Reading a nanobody's interface with a cupin

The target is a cupin with this sequence: MQCVELNPVGNFDPWEQKMIDELFHQEISPSLGGRLVFENESVKLWDIKLIPGERIPFRKHFTNFSCVCTTGGLTLTRSGNGKISMVKINPGDTEYFEFEGKNHIYDLENIGEESILINILEYKKNNIGKQLLFSD

The starting nanobody has this sequence: QVQLQESGGGLVQPGGSLRLSCAASGSLSSIFVRGWYRQTPGNQRELVATIITGNRTFYADSLKGRFTISRENAENTVYLQMNSLKPEDTAIYYCKYVQWLDNEPPEDYWGQGTQVTVSS

This is the structural model for those sequences.
Amino acid sequence: MQCVELNPVGNFDPWEQKMIDELFHQEISPSLGGRLVFENESVKLWDIKLIPGERIPFRKHFTNFSCVCTTGGLTLTRSGNGKISMVKINPGDTEYFEFEGKNHIYDLENIGEESILINILEYKKNNIGKQLLFSD
Amino acid sequence: QVQLQESGGGLVQPGGSLRLSCAASGSLSSIFVRGWYRQTPGNQRELVATIITGNRTFYADSLKGRFTISRENAENTVYLQMNSLKPEDTAIYYCKYVQWLDNEPPEDYWGQGTQVTVSS
């Protein structure tokens, strides 16, 4: 997935105050967000719909997950380190995100003119090395 | 292809103002990011300001509200209003557009630059 950097790491000057308040002064959810569609002992499946202008607030990312955006879209993502990126998503774009032992804090905002649909397959933490991924 | 031409630079005294313009021509579909950068001798280009679709703006922290980026869709022009100019603002100012076609990587287009000199 390619992105365009709009604001570098460490620069909070252009941030709206409400976003700074959310990031530094409020509890940040560990949930990836959206509607829970399916869950078993191995995975959670989430369904996200973002209408134009809608934003998923900052979330902590503690799990590995994959996602597909069926619609495509144009988004902004703010990172907890100050970086702001624009991401142009093509219909069907798919990504895998691996948690590397650090908290990753991101938001997601639909800055395009069309609704964005994203499906997320979240992998639950299991006994690594004793289970096949995607068992069941 | 996108062609960019800056104008509006020049010599100005400290505390003065300048308005830079960047006129764009060519294949202008799918331009999502427009911006201004500046460069002093011996240094890399640094971000000054960007404006994106929906007219949201981003500024470098060193500007402290002295500069304003804006655009005019009908003329495919982006502006940088520079107020309260200081000698440290002396630089070549470059316009950048980012074109992002479907299923392609983003592509940067640069103007040739316009000199801004702030001295007494």
């Amino acid at each position: 997935m390619q992105c365009v950097e709009l604001n570098p790491v460490g620069n909070f000057d252009p941030w709206e105050q409400k976003m700074i308040d959310e990031l530094f002064h409020q509890e940040i959810s560990p949930s990836l967000g959206g509607r829970l569609v399916f869950e078993n002992e191995s995975v959670k499946l989430w369904d996200i719909k973002l209408i134009p202008g809608e934003r998923i607030p900052f979330r902590k990312h503690f799990t590995n997950f994959s996602c597909v955006c069926t619609t495509g879209g144009l988004t902004l993502t703010r990172s907890g380190n100050g970086k702001i990126s624009m991401v142009k998503i093509n219909p069907g774009d798919t990504e895998y995100f691996e948690f590397e032992g650090k908290n990753h804090i991101y938001d997601l905002e639909n800055i395009g003119e069309e609704s964005i649909l994203i499906n997320i397959l979240e992998y639950k933490k299991n006994n690594i090395g004793k289970q096949l991924l995607f068992s069941d | 292809q996108v062609q960019l031409q800056e104008s509006g630079g020049g010599l100005v005294q400290p505390g003065g103002s300048l308005r830079l313009s960047c006129a764009a021509s060519g294949s202008l579909s799918s331009i999502f990011v427009r911006g201004w950068y500046r460069q002093t001798p011996g240094n890399q280009r640094e971000l000054v300001a960007t404006i994106i679709t929906g007219n949201r703006t981003f500024y470098a922290d060193s500007l402290k509200g002295r500069f304003t980026i804006s655009r005019e869709n009908a003329e495919n022009t982006v502006y940088l209003q520079m107020n309260s100019l200081k000698p440290e603002d002396t630089a070549i100012y470059y316009c950048k557009y980012v074109q992002w076609l479907d299923n392609e990587p983003p592509e940067d287009y640069w103007g040739q630059g316009t000199q801004v000199t702030v001295s007494s």

Residues are numbered sequentially along each chain, not by an antibody scheme. The site on the target includes strand residues Val4, Leu6, Leu74, Leu76, Ile84, Met86, Lys88 and Glu109, bordered by loop residues such as Gln2, Pro14, Asn90 and Ile111. Every structure and outcome here comes from computation, and nothing has been measured in a lab. Each mutant is made from and compared with the template, the best nanobody so far.

Q: What happens with Phe32 to Arg in CDR1 and Pro106 to Arg in CDR3?

A: Predicted affinity falls sharply. Phe32 lies against the target's Leu74, Met86 and Lys88, which Arg32 only grazes. Arg106 keeps proline's contact with target Val4 and adds hydrogen bonds to Gln2 and Cys3, but the binder's Asn103 loses its backbone hydrogen bond to target Asn90. Either mutation could be responsible.

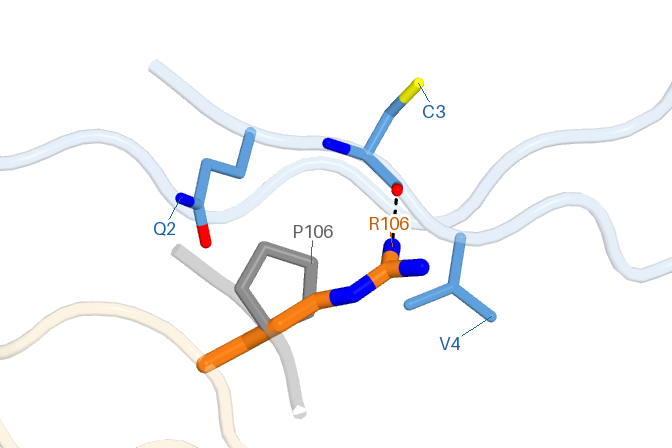
Pro106 to Arg beside target Gln2, Cys3 and Val4, with the old side chain gray, the new one orange and the target's residues blue. Here and below, any dashes link polar atoms that lie close in one sampled model; only those that persist from model to model count as bonds in the text.

Q: How do Phe58 to Leu in CDR2 and Val98 to Ile in CDR3 fare?

A: Predicted binding is weaker. Phe58 rests on the target's Leu6 and Ile84, which the smaller leucine hardly reaches, while Ile98 meets target Val4 just as valine does. Poorer hydrophobic packing at 58 is a plausible cause, though the binder's Asn103 also loses its hydrogen bond.

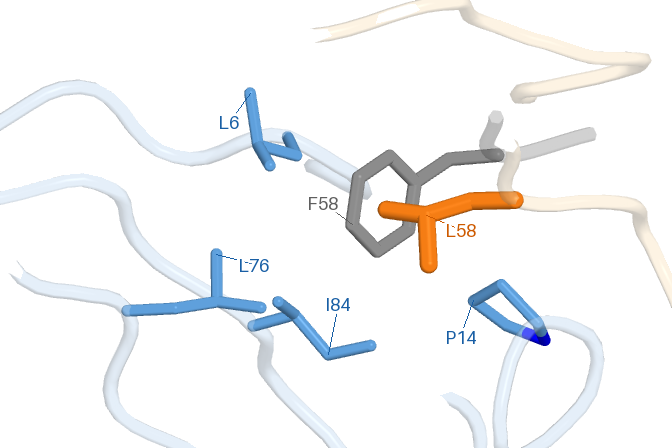
Phe58 to Leu with target Leu6, Pro14, Leu76 and Ile84.

Q: What does Pro106 to Ile do alone?

A: The calculation strongly disfavors it. Isoleucine still covers the target's Gln2 and Val4 and adds a backbone hydrogen bond to Gln2. Elsewhere in CDR3, however, Trp100 leaves target Cys3 and Val87, and Asn103 loses its bond to target Asn90. Proline's ring restricts the backbone, so it probably holds the loop in a shape that seats these neighbors.

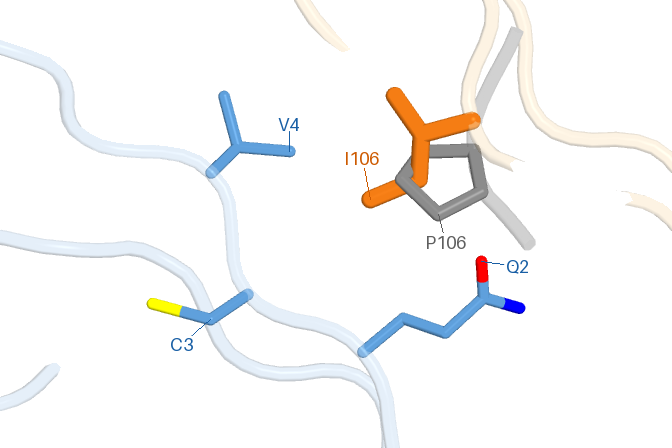
Pro106 to Ile with target Gln2, Cys3 and Val4.

Q: What is the effect of Asn103 to Tyr in CDR3?

A: Predicted affinity rises, and this mutant becomes the template. Tyr103 retains the packing and backbone hydrogen bond with the target's Asn90, and adds a hydrogen bond to the backbone of Pro91. The longer aromatic side chain may simply reach more of this target loop.

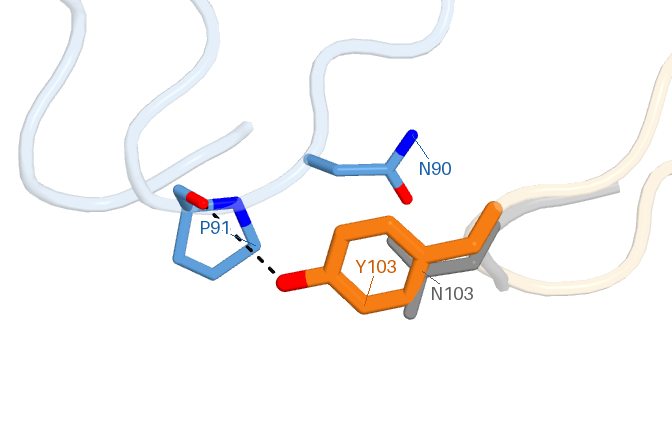
Asn103 to Tyr with target Asn90 and Pro91.

Q: What about Phe58 to Leu with Trp100 to Tyr in CDR3?

A: This mutant is expected to be a weaker binder. Trp100 spans the target's Gln2, Cys3, Val4, Met86, Val87 and Lys88. Tyrosine hydrogen bonds to the backbones of Val4 and Met86 but no longer packs against Cys3, Met86 or Val87, and Leu58 again makes only light contact. New polar bonds apparently fail to repay the lost packing, though the mutations' shares are unknown.

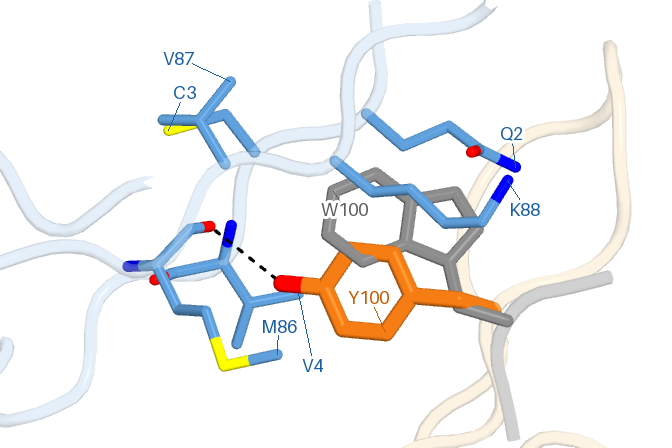
Trp100 to Tyr with target Gln2, Cys3, Val4, Met86, Val87 and Lys88.

Q: Where do Arg56 to Glu in CDR2 and Pro106 to Gly lead?

A: Predicted binding is far weaker, and the nanobody cannot be placed reliably, so its new contacts are unknown. In the template, Arg56 lies on the target's Leu76 and forms a salt bridge with Glu109, despite nearby Arg78. Glutamate would face Glu109 with a like charge, and glycine would loosen CDR3. Either might suffice.

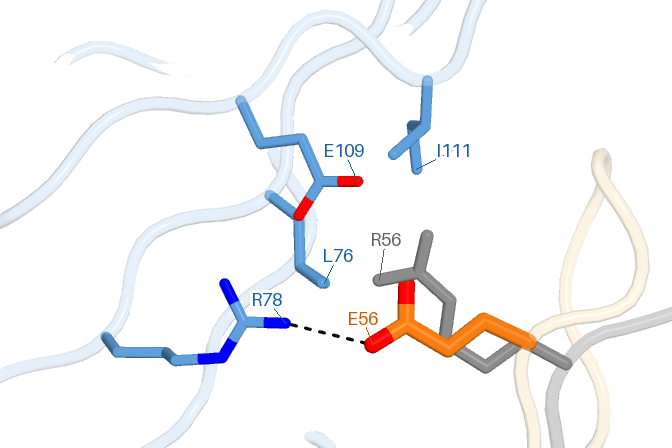
Arg56 to Glu with target Leu76, Arg78, Glu109 and Ile111.

Q: How do Leu101 to Ile and Pro105 to Lys, both in CDR3, compare with the template?

A: The pair is predicted to be harmful. Residue 101 only brushes the target's Lys88 in either form, and Lys105 makes fuller contact with target Gln2 than proline does. The binder's Tyr103 loses its bond to target Pro91, but these small shifts do not clearly explain the result.

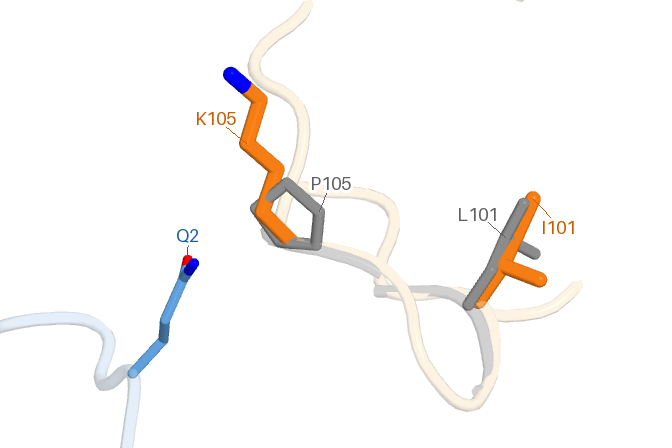
Pro105 to Lys and Leu101 to Ile with target Gln2.

Q: What follows from Thr53 to Ser in CDR2 with Tyr103 to Arg?

A: Predicted affinity falls. Ser53, like threonine, only skims the target's Leu74. Arg103 keeps the packing on target Asn90 and the bond to Pro91 but lacks the backbone hydrogen bond to Asn90. The binder's Arg56 also comes off target Leu76. The cost cannot be assigned to either mutation.

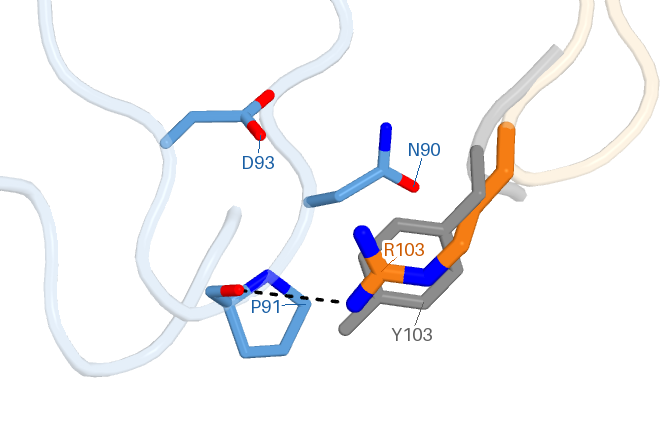
Tyr103 to Arg with target Asn90, Pro91 and Asp93.

Q: What does Phe32 to Leu do alone?

A: Predicted binding is essentially unchanged, so the template stays. Leucine keeps contact with the target's Met86 while giving up Leu74 and Lys88, and the binder's Tyr103 loses its bond to target Pro91. This suggests that neither the ring at 32 nor that bond is essential.

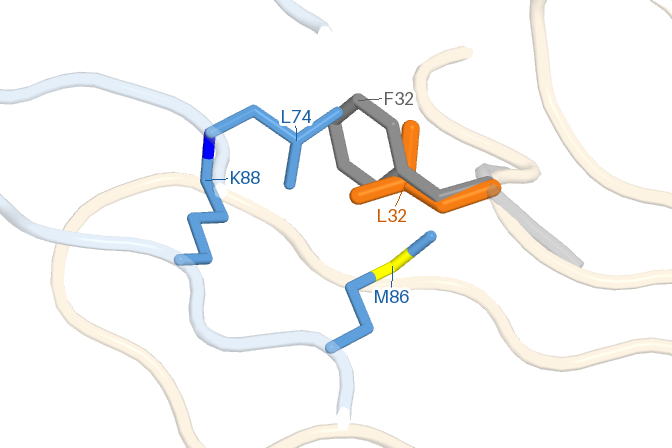
Phe32 to Leu with target Leu74, Met86 and Lys88.

Q: What about Val33 to Ile in CDR1 with Phe58 to Trp?

A: The pair is predicted to be harmless but no help, and is not kept. Ile33 adds the target's Val4 to valine's contacts with Leu6 and Met86. Trp58 stays on target Leu6 and trades Ile84 for Pro14. Both positions appear to accept larger hydrophobic groups, unless opposite effects cancel.

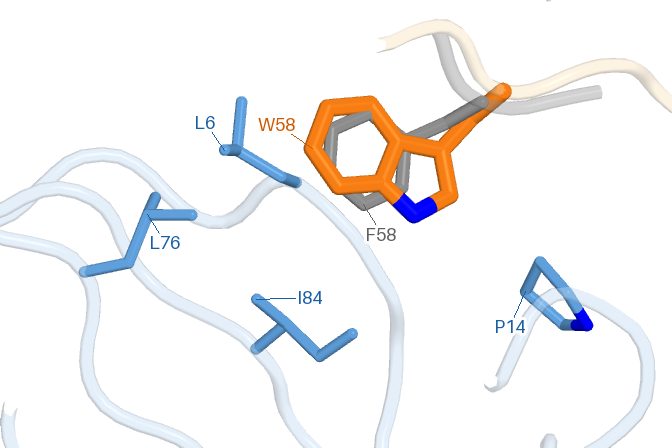
Phe58 to Trp with target Leu6, Pro14, Leu76 and Ile84.

Q: How do Phe32 to Glu and Arg56 to Tyr fare?

A: This mutant is expected to be a much weaker binder, and no dependable binding arrangement emerges. Glutamate would put a charge beside the target's hydrophobic Leu74 and Met86, and tyrosine cannot form the salt bridge to target Glu109. Both are reasonable causes, but neither is isolated.

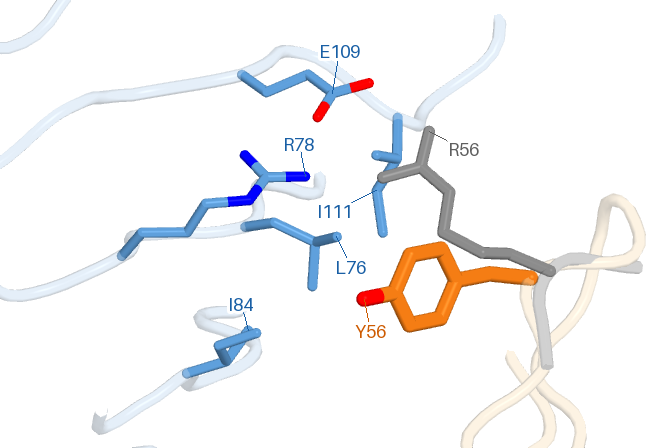
Arg56 to Tyr, laid onto the template's pose, with target Leu76, Arg78, Ile84, Glu109 and Ile111.

Q: What is the effect of Phe58 to His alone?

A: The calculation disfavors it. Histidine touches the target's Pro14 but leaves Leu6 and Ile84, and the binder's Tyr103 loses its bond to target Pro91. Together with the leucine and tryptophan mutants, this suggests that 58 needs a large hydrophobic ring to cover Leu6.

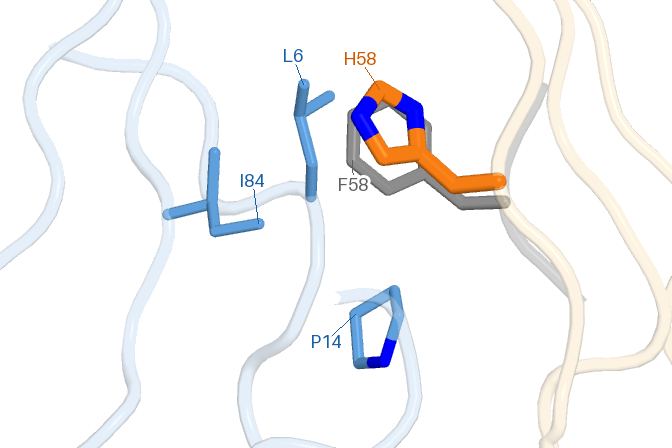
Phe58 to His with target Leu6, Pro14 and Ile84.

Q: What happens with Trp100 to Phe and Asp102 to Gln in CDR3?

A: Predicted binding is weaker. Phe100 misses the target's Cys3 and Val87, neutral Gln102 gives up aspartate's salt bridge to target Lys88, and the binder's Tyr103 loses its hydrogen bonds to target Asn90 and Pro91. The smaller ring, the missing charge or both may unsettle the loop.

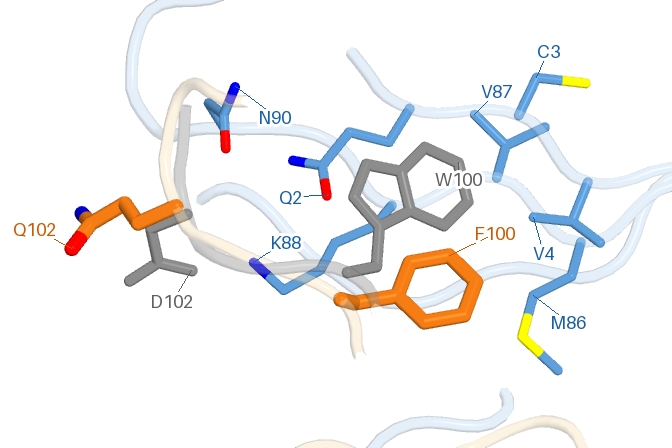
Trp100 to Phe and Asp102 to Gln with target Gln2, Cys3, Val4, Met86, Val87, Lys88 and Asn90.

Q: What about Tyr59 to Glu in CDR2 with Tyr103 to Arg?

A: Predicted affinity holds level, and the template stays. Either side chain at 59 only grazes the target near Pro14. This time Arg103 preserves the backbone hydrogen bond to target Asn90 and adds a salt bridge with Asp93. Arginine therefore seems tolerable here, with an outcome that depends on the accompanying mutation.

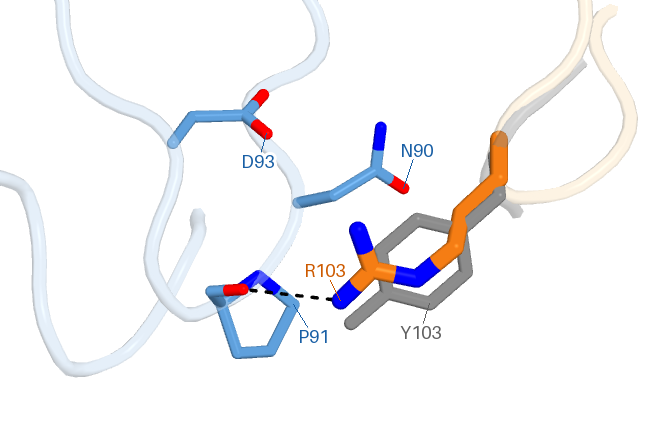
Tyr103 to Arg with target Asn90, Pro91 and Asp93.

Q: How do Thr50 to His and Gly54 to Arg, both in CDR2, fare?

A: The calculation favors the pair, and both enter the template. Neither original residue touches the target consistently. His50 packs against target Leu6 and hydrogen bonds to its backbone, while Arg54 bonds to the backbone of target Gly112. Longer side chains seem to bridge gaps here, although either could supply the gain. The binder's Tyr103 loses its bond to target Pro91.

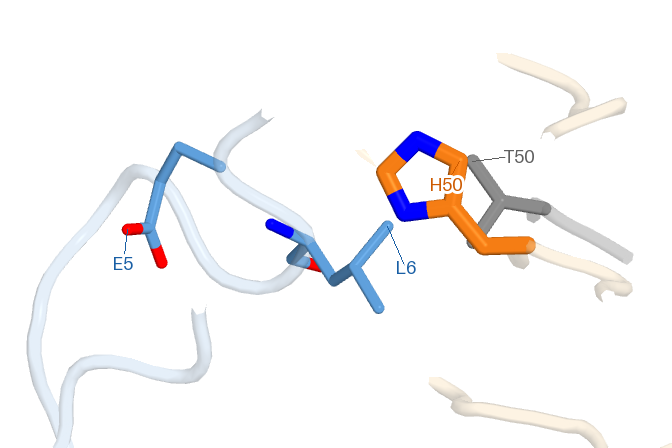
Thr50 to His with target Glu5 and Leu6.

Q: What follows from Phe32 to Leu with Thr53 to Val?

A: Predicted binding is stronger, and both mutations are carried forward. Leu32 again retains only the target's Met86. Valine replaces threonine's hydroxyl with a methyl group and settles against target Ile111, which threonine scarcely touches. Because Leu32 alone is neutral on an earlier template, Val53 is the likelier source of the gain.

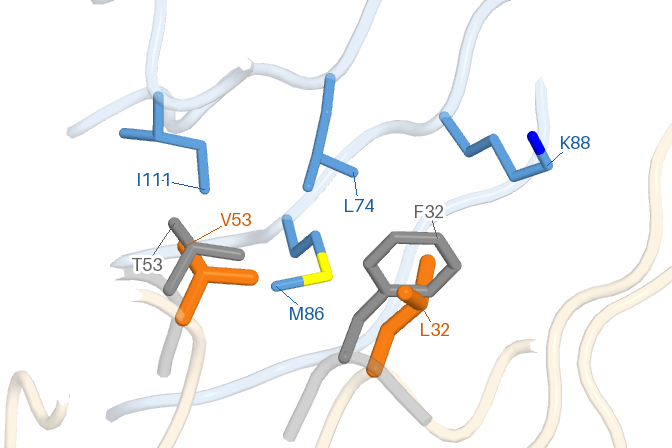
Phe32 to Leu and Thr53 to Val with target Leu74, Met86, Lys88 and Ile111.

Q: What does Pro105 to Lys do alone?

A: Predicted affinity stays about the same, and the mutation is not kept. Lysine again makes fuller contact with the target's Gln2, to no evident benefit. The earlier loss may thus stem from Leu101 to Ile or from the combination, though the template has since changed.

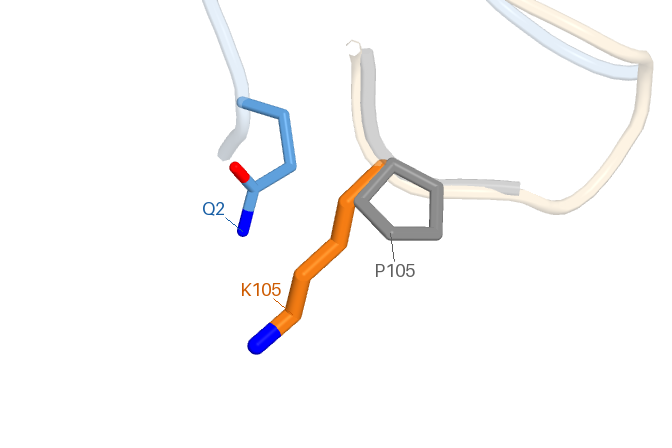
Pro105 to Lys with target Gln2.

The best design carries Phe32 to Leu, Thr50 to His, Thr53 to Val, Gly54 to Arg and Asn103 to Tyr. It is expected to bind much more strongly than the starting nanobody, and its interface is modelled with confidence.

Its sequence is: QVQLQESGGGLVQPGGSLRLSCAASGSLSSILVRGWYRQTPGNQRELVAHIIVRNRTFYADSLKGRFTISRENAENTVYLQMNSLKPEDTAIYYCKYVQWLDYEPPEDYWGQGTQVTVSS

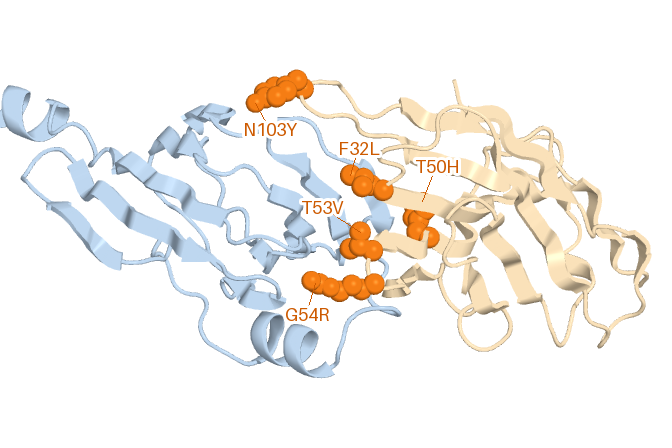
The final complex, with the target pale blue, the binder pale orange and the side chains that differ from the start as orange spheres.

On this target, the predictions favor hydrophobic cover across the strands. The binder's Trp100 spans the surface from target Val4 to Met86, a large hydrophobic ring at 58 covers target Leu6, and Val33, Ile52 and Val98 fill in alongside. Leucine suffices at 32, and valine at 53 suits target Ile111. Pro106 appears to shape CDR3, whereas the proline at 105 can be replaced.

Around this core, the favored design pairs its Arg56 with target Glu109 and its Asp102 with target Lys88, sets Tyr103 against target Asn90, and reaches the target's backbone with His50 and Arg54. The clearest mutations to avoid are replacing Pro106 and putting histidine at 58. On evidence from paired mutations only, the predictions also discourage leucine at 58, a smaller ring at 100, a charge at 32 and the loss of either salt bridge.